Side-chain substitutions in a nanobody against the toxin HicA

The site on the bacterial toxin HicA poses a problem of mixed chemistry. Its helices and loops place alanine, proline, leucine and tyrosine among charged residues of both signs, so a binder must cover nonpolar surface while compensating any charges that it shields from water. The binder here is a nanobody (VHH). All structures and binding outcomes below come from computation, and none has been measured.

Target sequence: MPSVAKILAQMRANPSNIRYEDLAKVCEHNFGPPRTSGGSHAVFKTPWPGDPRVNIQNDHGKAKPYQVRQVLAAIEKKEAAQ

Starting nanobody: EVQLLESGGGEVQPGGSLRLSCAASGFTFGSYDMSWYRQAPGKQREWVSDIFTGGIKIYAESVKGRFTISRDNAKNTLYLQMSSLRAEDTAVYYCAKINMGNLSSDDGADSWGQGTLVTVKP

In silico complex, binder last:
Amino acid sequence: MPSVAKILAQMRANPSNIRYEDLAKVCEHNFGPPRTSGGSHAVFKTPWPGDPRVNIQNDHGKAKPYQVRQVLAAIEKKEAAQ
Amino acid sequence: EVQLLESGGGEVQPGGSLRLSCAASGFTFGSYDMSWYRQAPGKQREWVSDIFTGGIKIYAESVKGRFTISRDNAKNTLYLQMSSLRAEDTAVYYCAKINMGNLSSDDGADSWGQGTLVTVKP
């Protein structure tokens, strides 16, 4: 199982080739357990209102590349606030 | 009609700098995330950087620390400041308007400019 750090490096290098399970692991590490409502989505709370949001979709085992980039933006925002 | 017009490309020496601009029209510029992509000869188009409507900026690892994305919403213009340029940065650079959220596009872009060529001499 790849580490969160390894997955983050992969996301930054190529957001178009990320497994949904790996993206979910990164999101849970950074934002805690998801709120989900019945299957193909995971929604994570952020400490700020509005954007960037952390919503991810399972597309046949793969993450959507745009959502990978939104997650990177959310992690960056969280780190800048610390 | 959405239009994106890139400019500022040219030839530079290794280690040099260029500033790319993208003039946008036909949409409410400040309401959309914007991106730079690039395509080297014989290679697939690759993502370079995003700037989100809230001002957060993210970069591909290959350009982090060397490139800076910015926008001026009053002028409807997106910028890419490129420094410490290398031969592998040679590509056509494209401005892209990003699809916001619920409509699924794998690369996030719904509109593209014509591109501007950056050549870093060997």

Numbering runs sequentially along each chain and follows no antibody scheme. HicA residues are marked as the target's, and unmarked residues belong to the nanobody.

1. With Thr53→Lys and Ile56→Val in CDR2 and Gly101→Glu in CDR3, the mutant is a better predicted binder than the start. Thr53 only grazes target Asp51, whereas the longer, positive lysine packs against it and forms a salt bridge. Val56 keeps the isoleucine's contacts with target Ala73 and Lys77, and Glu101 lies at the edge of target Arg53. The new charge pair is a plausible source of the gain, though it is not tested alone. All three substitutions are carried forward.

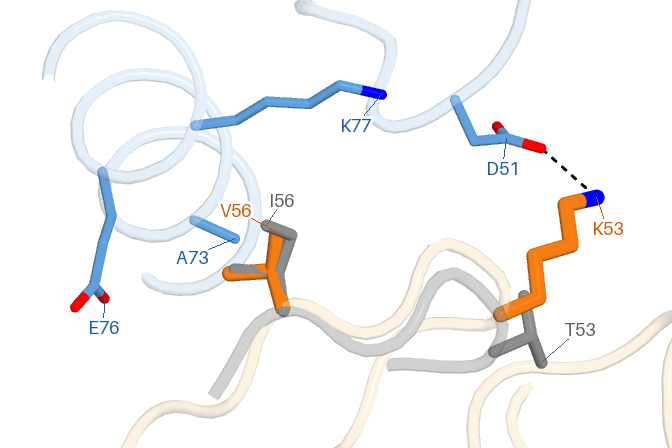
Ile56→Val and Thr53→Lys near target Asp51, Ala73, Glu76 and Lys77, with old side chains gray, new ones orange and target residues blue. Dashes in these pictures mark polar contacts in a single prediction; some don't hold up in repeat predictions, and the text doesn't count them.

2. Met100→Pro and Leu103→Pro, both in CDR3, give a better predicted binder than the best design so far, and both are kept. Pro100 rests against target Tyr66, which methionine only brushes, while Pro103 gives up the leucine's contact with target Gln57. Elsewhere, Ser35 gains a hydrogen bond to target Arg69, Ile58 reaches target Leu72, and Glu61 forms a backbone hydrogen bond with target Arg12. Proline restricts the backbone, so a reshaped loop may seat the whole nanobody more favorably.

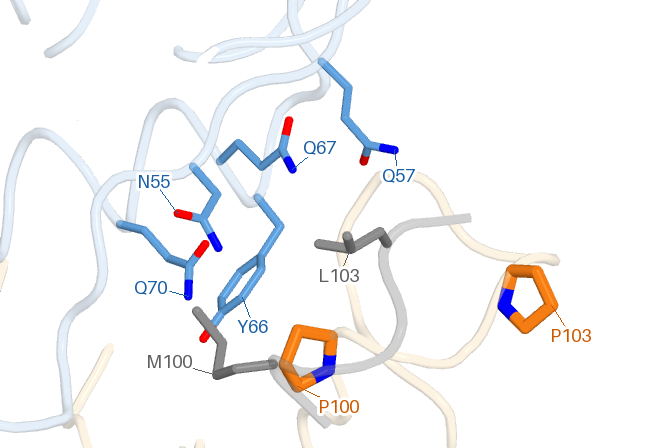
Met100→Pro and Leu103→Pro with target Gln57, Tyr66 and Gln70.

3. The mutant carrying Asp33→Thr in CDR1 and Asp106→Lys in CDR3 is a poorer predicted binder and is set aside. Thr33 lacks the aspartate's hydrogen bond to target Tyr66, and the bond from Ser35 to target Arg69 also disappears. Lys106 retains the packing on target Pro65 and the backbone bond to target Tyr66. Reversing the charge removes a likely repulsion from target Asp59 but forfeits a salt bridge to target Lys64. Either substitution could account for the decline.

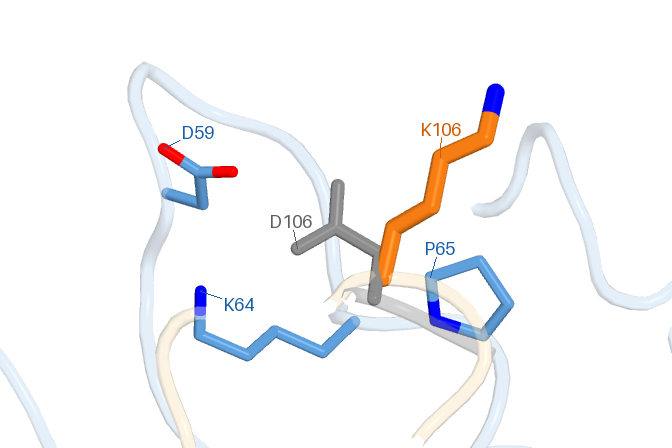
Asp106→Lys with target Asp59, Lys64 and Pro65.

4. Pairing Asp33→Thr with Val56→Leu in CDR2 yields a poorer predicted binder than mutant 2. The hydrogen bond from position 33 to target Tyr66 is again lost, as is that from Ser35 to target Arg69. Val56 lies against target Ala73, Glu76 and Lys77, but leucine meets target Pro52 instead, and Ile58 leaves target Leu72. The repeated losses cast suspicion on threonine, although reduced packing along the helix may also matter.

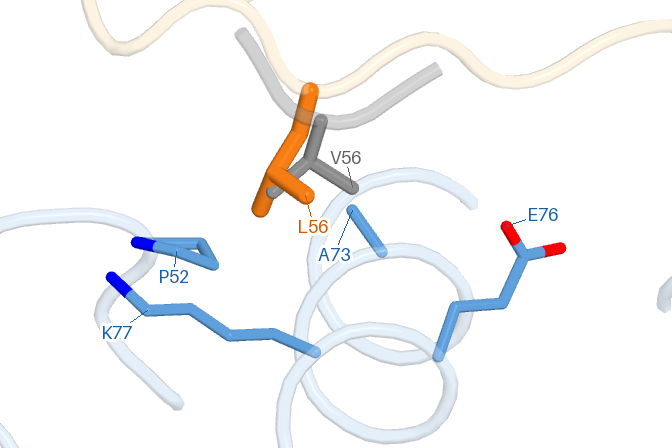
Val56→Leu with target Pro52, Ala73, Glu76 and Lys77.

5. Asp50→Gly in CDR2, together with Asp106→Pro, makes a much poorer predicted binder. In the best design so far, Asp50 forms a salt bridge with target Arg69, and Asp106 engages target Lys64, Pro65 and Tyr66. The mutant cannot be placed reliably on HicA, so any explanation rests on chemistry: glycine offers the arginine no countercharge, and proline has neither a charge nor a backbone amide hydrogen.

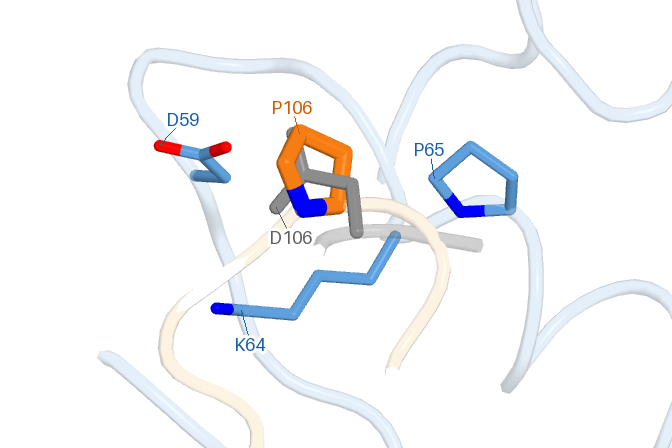
Asp106→Pro with target Asp59, Lys64 and Pro65.

6. With Asp50→Trp and the CDR3 substitution Asp107→Val, the nanobody is a far poorer predicted binder than mutant 2. No dependable binding geometry emerges. Tryptophan replaces the acidic partner of target Arg69 with a large neutral ring, and bulk appears to be no substitute for charge. Asp107 also binds that arginine, through a hydrogen bond involving the backbone, so valine may add to the damage.

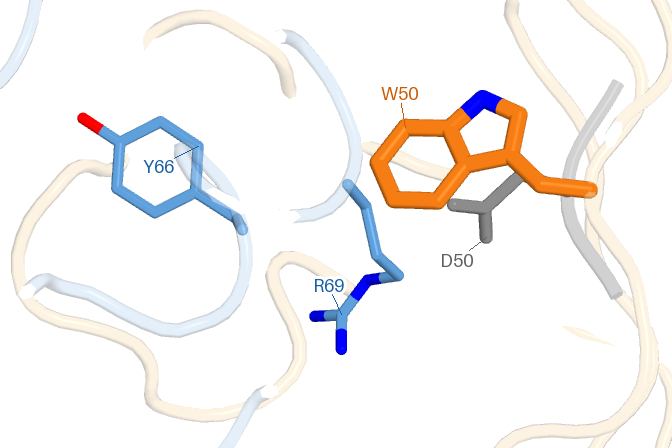
Asp50→Trp with target Tyr66 and Arg69.

7. The CDR2 pair Asp50→Thr and Gly55→Asp produces a much poorer predicted binder, and mutant 2 remains the best design so far. The modelled placement is again uncertain. Gly55 has no consistent contact to lose, which points toward the missing salt bridge to target Arg69, since a threonine hydroxyl cannot balance a positive charge. Replacing a loop glycine could also strain CDR2.

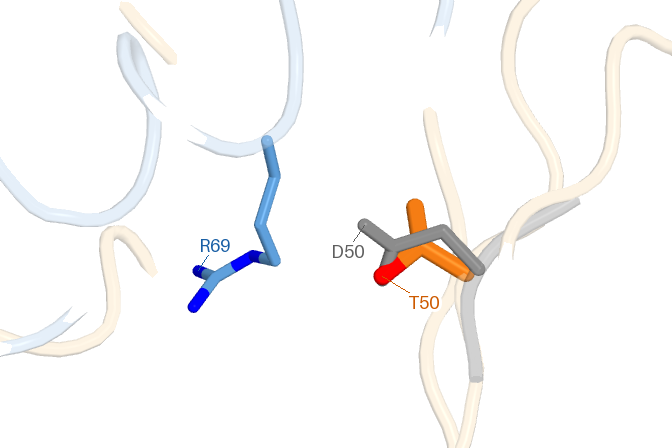
Asp50→Thr with target Arg69.

8. Asp106→Leu and Asp107→Gln, neighbors in CDR3, give a poorer predicted binder and are not retained. Leu106 makes no lasting contact, giving up the aspartate's salt bridge to target Lys64, its packing on target Pro65 and its backbone bond to target Tyr66. Gln107 preserves the backbone hydrogen bond to target Arg69 and adds a bond to target Ser16, apparently too little to offset the release of position 106.

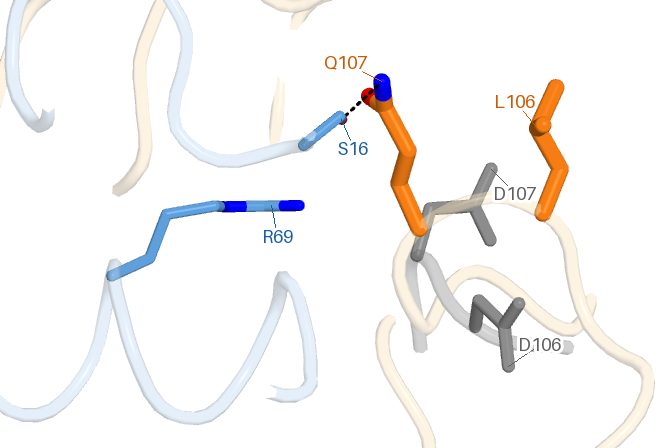
Asp106→Leu and Asp107→Gln with target Ser16 and Arg69, the old binder laid onto the new pose.

9. Combining Ile58→Tyr in CDR2 with Asp106→Arg and Asp107→Tyr results in a far poorer predicted binder than mutant 2. Ile58 normally sits against target Arg69, Leu72 and Ala73, where a tyrosine ring may be too large. The CDR3 substitutions remove negative charge near target Lys64 and Arg69 and add a positive one. The mutant's orientation is too uncertain to separate these possibilities.

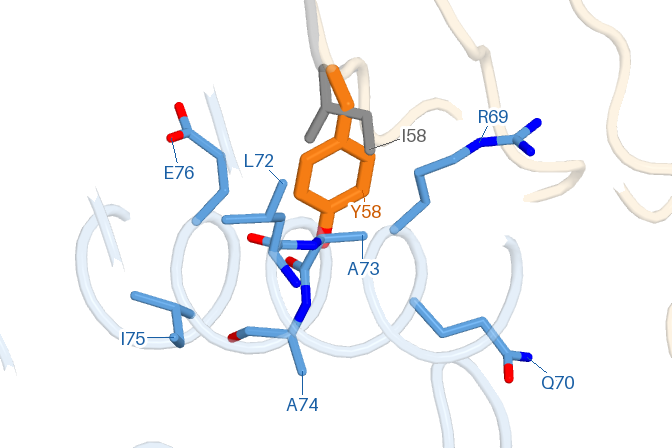
Ile58→Tyr with target Arg69, Leu72, Ala73 and Glu76, the mutant laid onto the earlier design's pose.

10. The mutant with Asp33→Trp and Pro100→Met is a better predicted binder and replaces mutant 2 as the best design so far. Position 33 trades its hydrogen bond to target Tyr66 for broad packing across target Tyr66, Arg69 and Gln70. The restored Met100 only skims target Gln70, but Pro103 now contacts target Tyr66 in place of Pro100. The surface covered by the indole ring is the likelier cause of the gain, although the two substitutions are not separated.

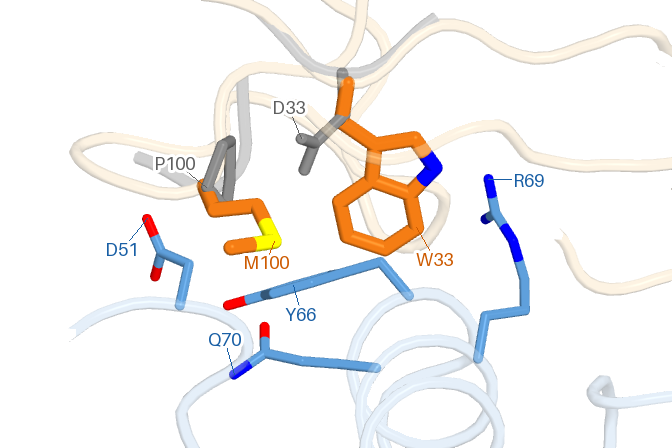
Asp33→Trp and Pro100→Met with target Asp51, Tyr66, Arg69 and Gln70.

11. Trp33→Gln with Val56→Trp is a poorer predicted binder than mutant 10. Trp56 keeps the valine's contacts, reaches target Ala80 and hydrogen-bonds to the backbone of target Ala73, while the nanobody's own Lys64 gains a salt bridge to target Glu76. Gln33, however, replaces the indole's broad packing with a glancing contact at target Arg69. The bonds from Ser35 to target Arg69 and from Glu61 to target Arg12 are also lost. These losses seem to outweigh the additions along the helix.

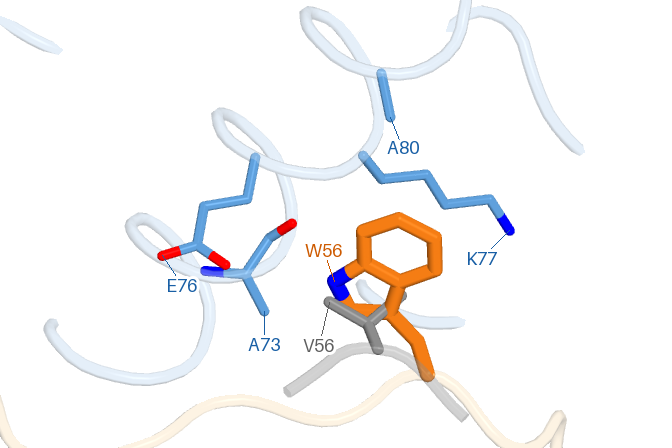
Val56→Trp with target Ala73, Glu76, Lys77 and Ala80.

12. Gly30→Ser in CDR1 and Gly108→Asp in CDR3 make a much poorer predicted binder, and neither is kept. Position 30 has no stable contact before or after. Asp108 presses against target Tyr66, which glycine hardly meets, but Asp106 loses its salt bridge to target Lys64 and its backbone bond to target Tyr66, and Asp107 loses its bond to target Arg69. Gly108 may permit a loop shape that holds these neighbors in position.

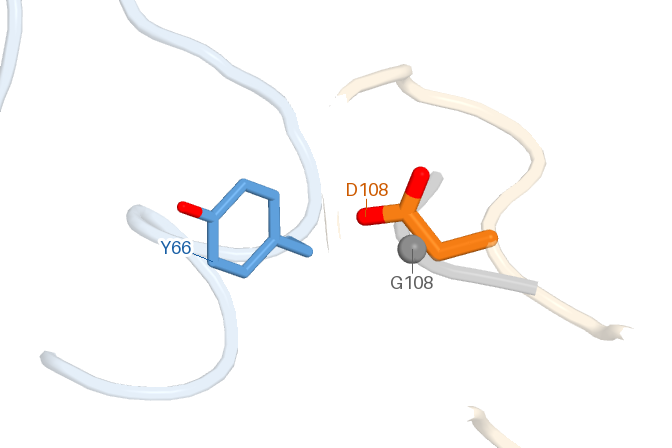
Gly108→Asp with target Tyr66.

13. Phe52→Leu alone, in CDR2, gives a better predicted binder, which becomes the best design so far. Phenylalanine lies against target Gln70 and Ala73, whereas leucine contacts target Pro52 and Ala73. Trp33 leaves target Tyr66, gains packing on target Asp51 and Ala73, and hydrogen-bonds to that aspartate. The improvement belongs to this substitution, and it may act indirectly, with the smaller side chain making room for the indole.

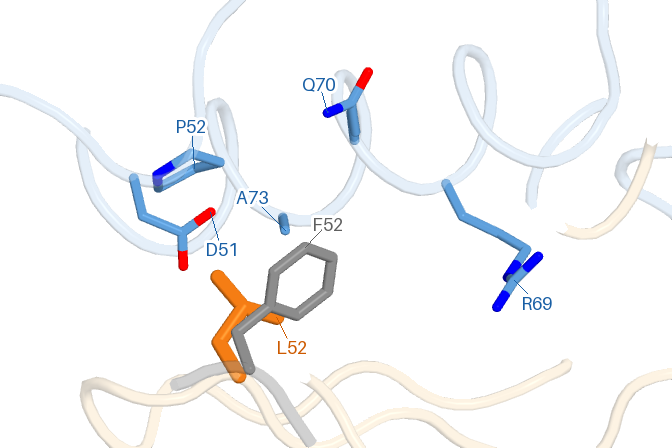
Phe52→Leu with target Asp51, Pro52, Gln70 and Ala73.

14. The single mutant Trp33→Tyr is a poorer predicted binder, so tryptophan stays. Tyrosine still touches target Asp51 but lacks the hydrogen bond to it and the packing on target Arg69, Gln70 and Ala73. Ile58 also loses contact with target Glu76. An aromatic ring alone thus seems insufficient, and the fit probably depends on the breadth of the indole and its NH donor.

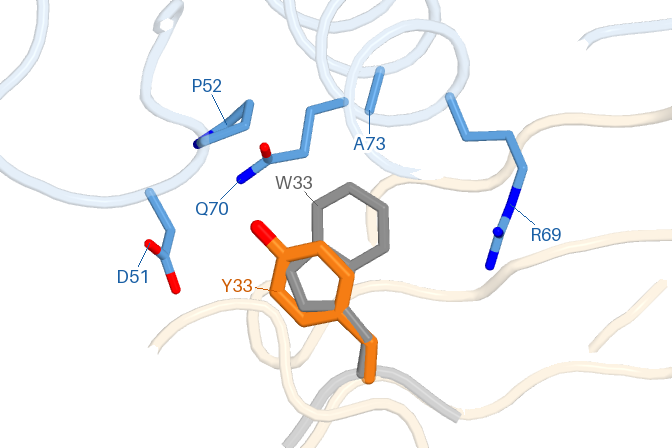
Trp33→Tyr with target Asp51, Arg69, Gln70 and Ala73.

15. Leu52→Val yields a predicted binder comparable to mutant 13, and leucine is retained. The shorter valine gives up firm packing on target Pro52 and Ala73 and only grazes target Asp51 and Ala73. Ile58 loses target Glu76, but Trp33 picks up target Pro52, which may compensate. Close packing by residue 52 itself appears dispensable.

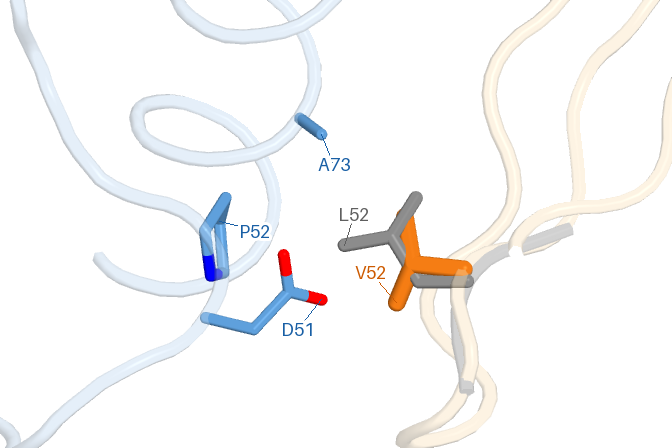
Leu52→Val with target Asp51, Pro52 and Ala73.

16. With Asp50→Thr and Pro103→Arg, the mutant is a far poorer predicted binder than mutant 13. The salt bridge to target Arg69 dwindles to a faint contact, Ser35 loses its bond to that arginine, and Trp33 withdraws from target Arg69 and Ala73. Arg103 exchanges the proline's packing on target Tyr66 for marginal contact with target Lys64 and Tyr66. Both may contribute, but the pattern suggests that Asp50 organizes the contacts around the target's arginine.

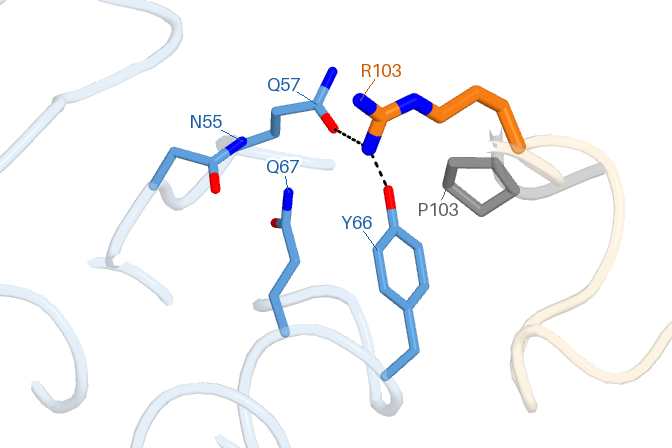
Pro103→Arg with target Asn55, Gln57, Tyr66 and Gln67.

Mutant 13 is the best design overall and a far better predicted binder than the start, with a confidently modelled interface. It carries Asp33→Trp, Phe52→Leu, Thr53→Lys, Ile56→Val, Gly101→Glu and Leu103→Pro.

Final nanobody: EVQLLESGGGEVQPGGSLRLSCAASGFTFGSYWMSWYRQAPGKQREWVSDILKGGVKIYAESVKGRFTISRDNAKNTLYLQMSSLRAEDTAVYYCAKINMENPSSDDGADSWGQGTLVTVKP

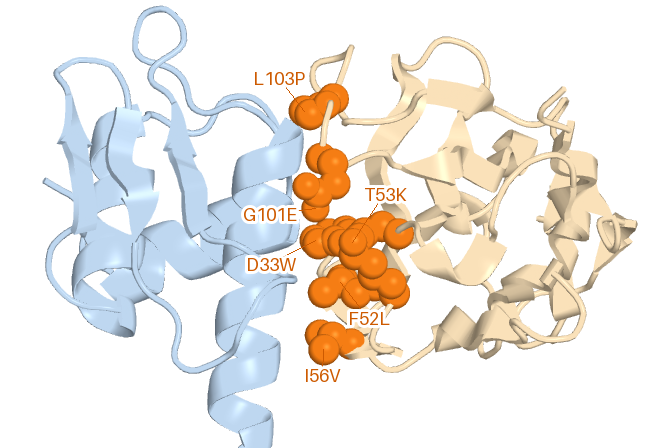
The final complex, with HicA pale blue, the nanobody pale orange and side chains that differ from the start as orange spheres.

The predictions favor a binder built around target Arg69. Asp50 supplies the countercharge, Ser35, Tyr37 and Asp107 provide hydrogen bonds, and Trp33, Trp47 and Ile58 pack around it. Every mutant lacking Asp50 is a much poorer predicted binder, although each also carries another substitution.

Beside this center, the models prefer tryptophan at 33, spanning target Asp51 and the helix, with a modest aliphatic neighbor, leucine or valine, at 52. Val56 and Ile58 cover the helical surface around target Ala73. Lys53 and Glu101 offer complementary charges to target Asp51 and Arg53, though their separate contributions are unknown. In CDR3, Met100 and Pro103 give target Tyr66 nonpolar partners, while Asp106 binds its backbone.

The predictions argue against neutral residues at 50 and against exchanging Trp33 for a smaller side chain. On the less direct evidence of combined substitutions, they also disfavor bulky rings at 56 or 58 and changes to the stretch formed by Asp106, Asp107 and Gly108.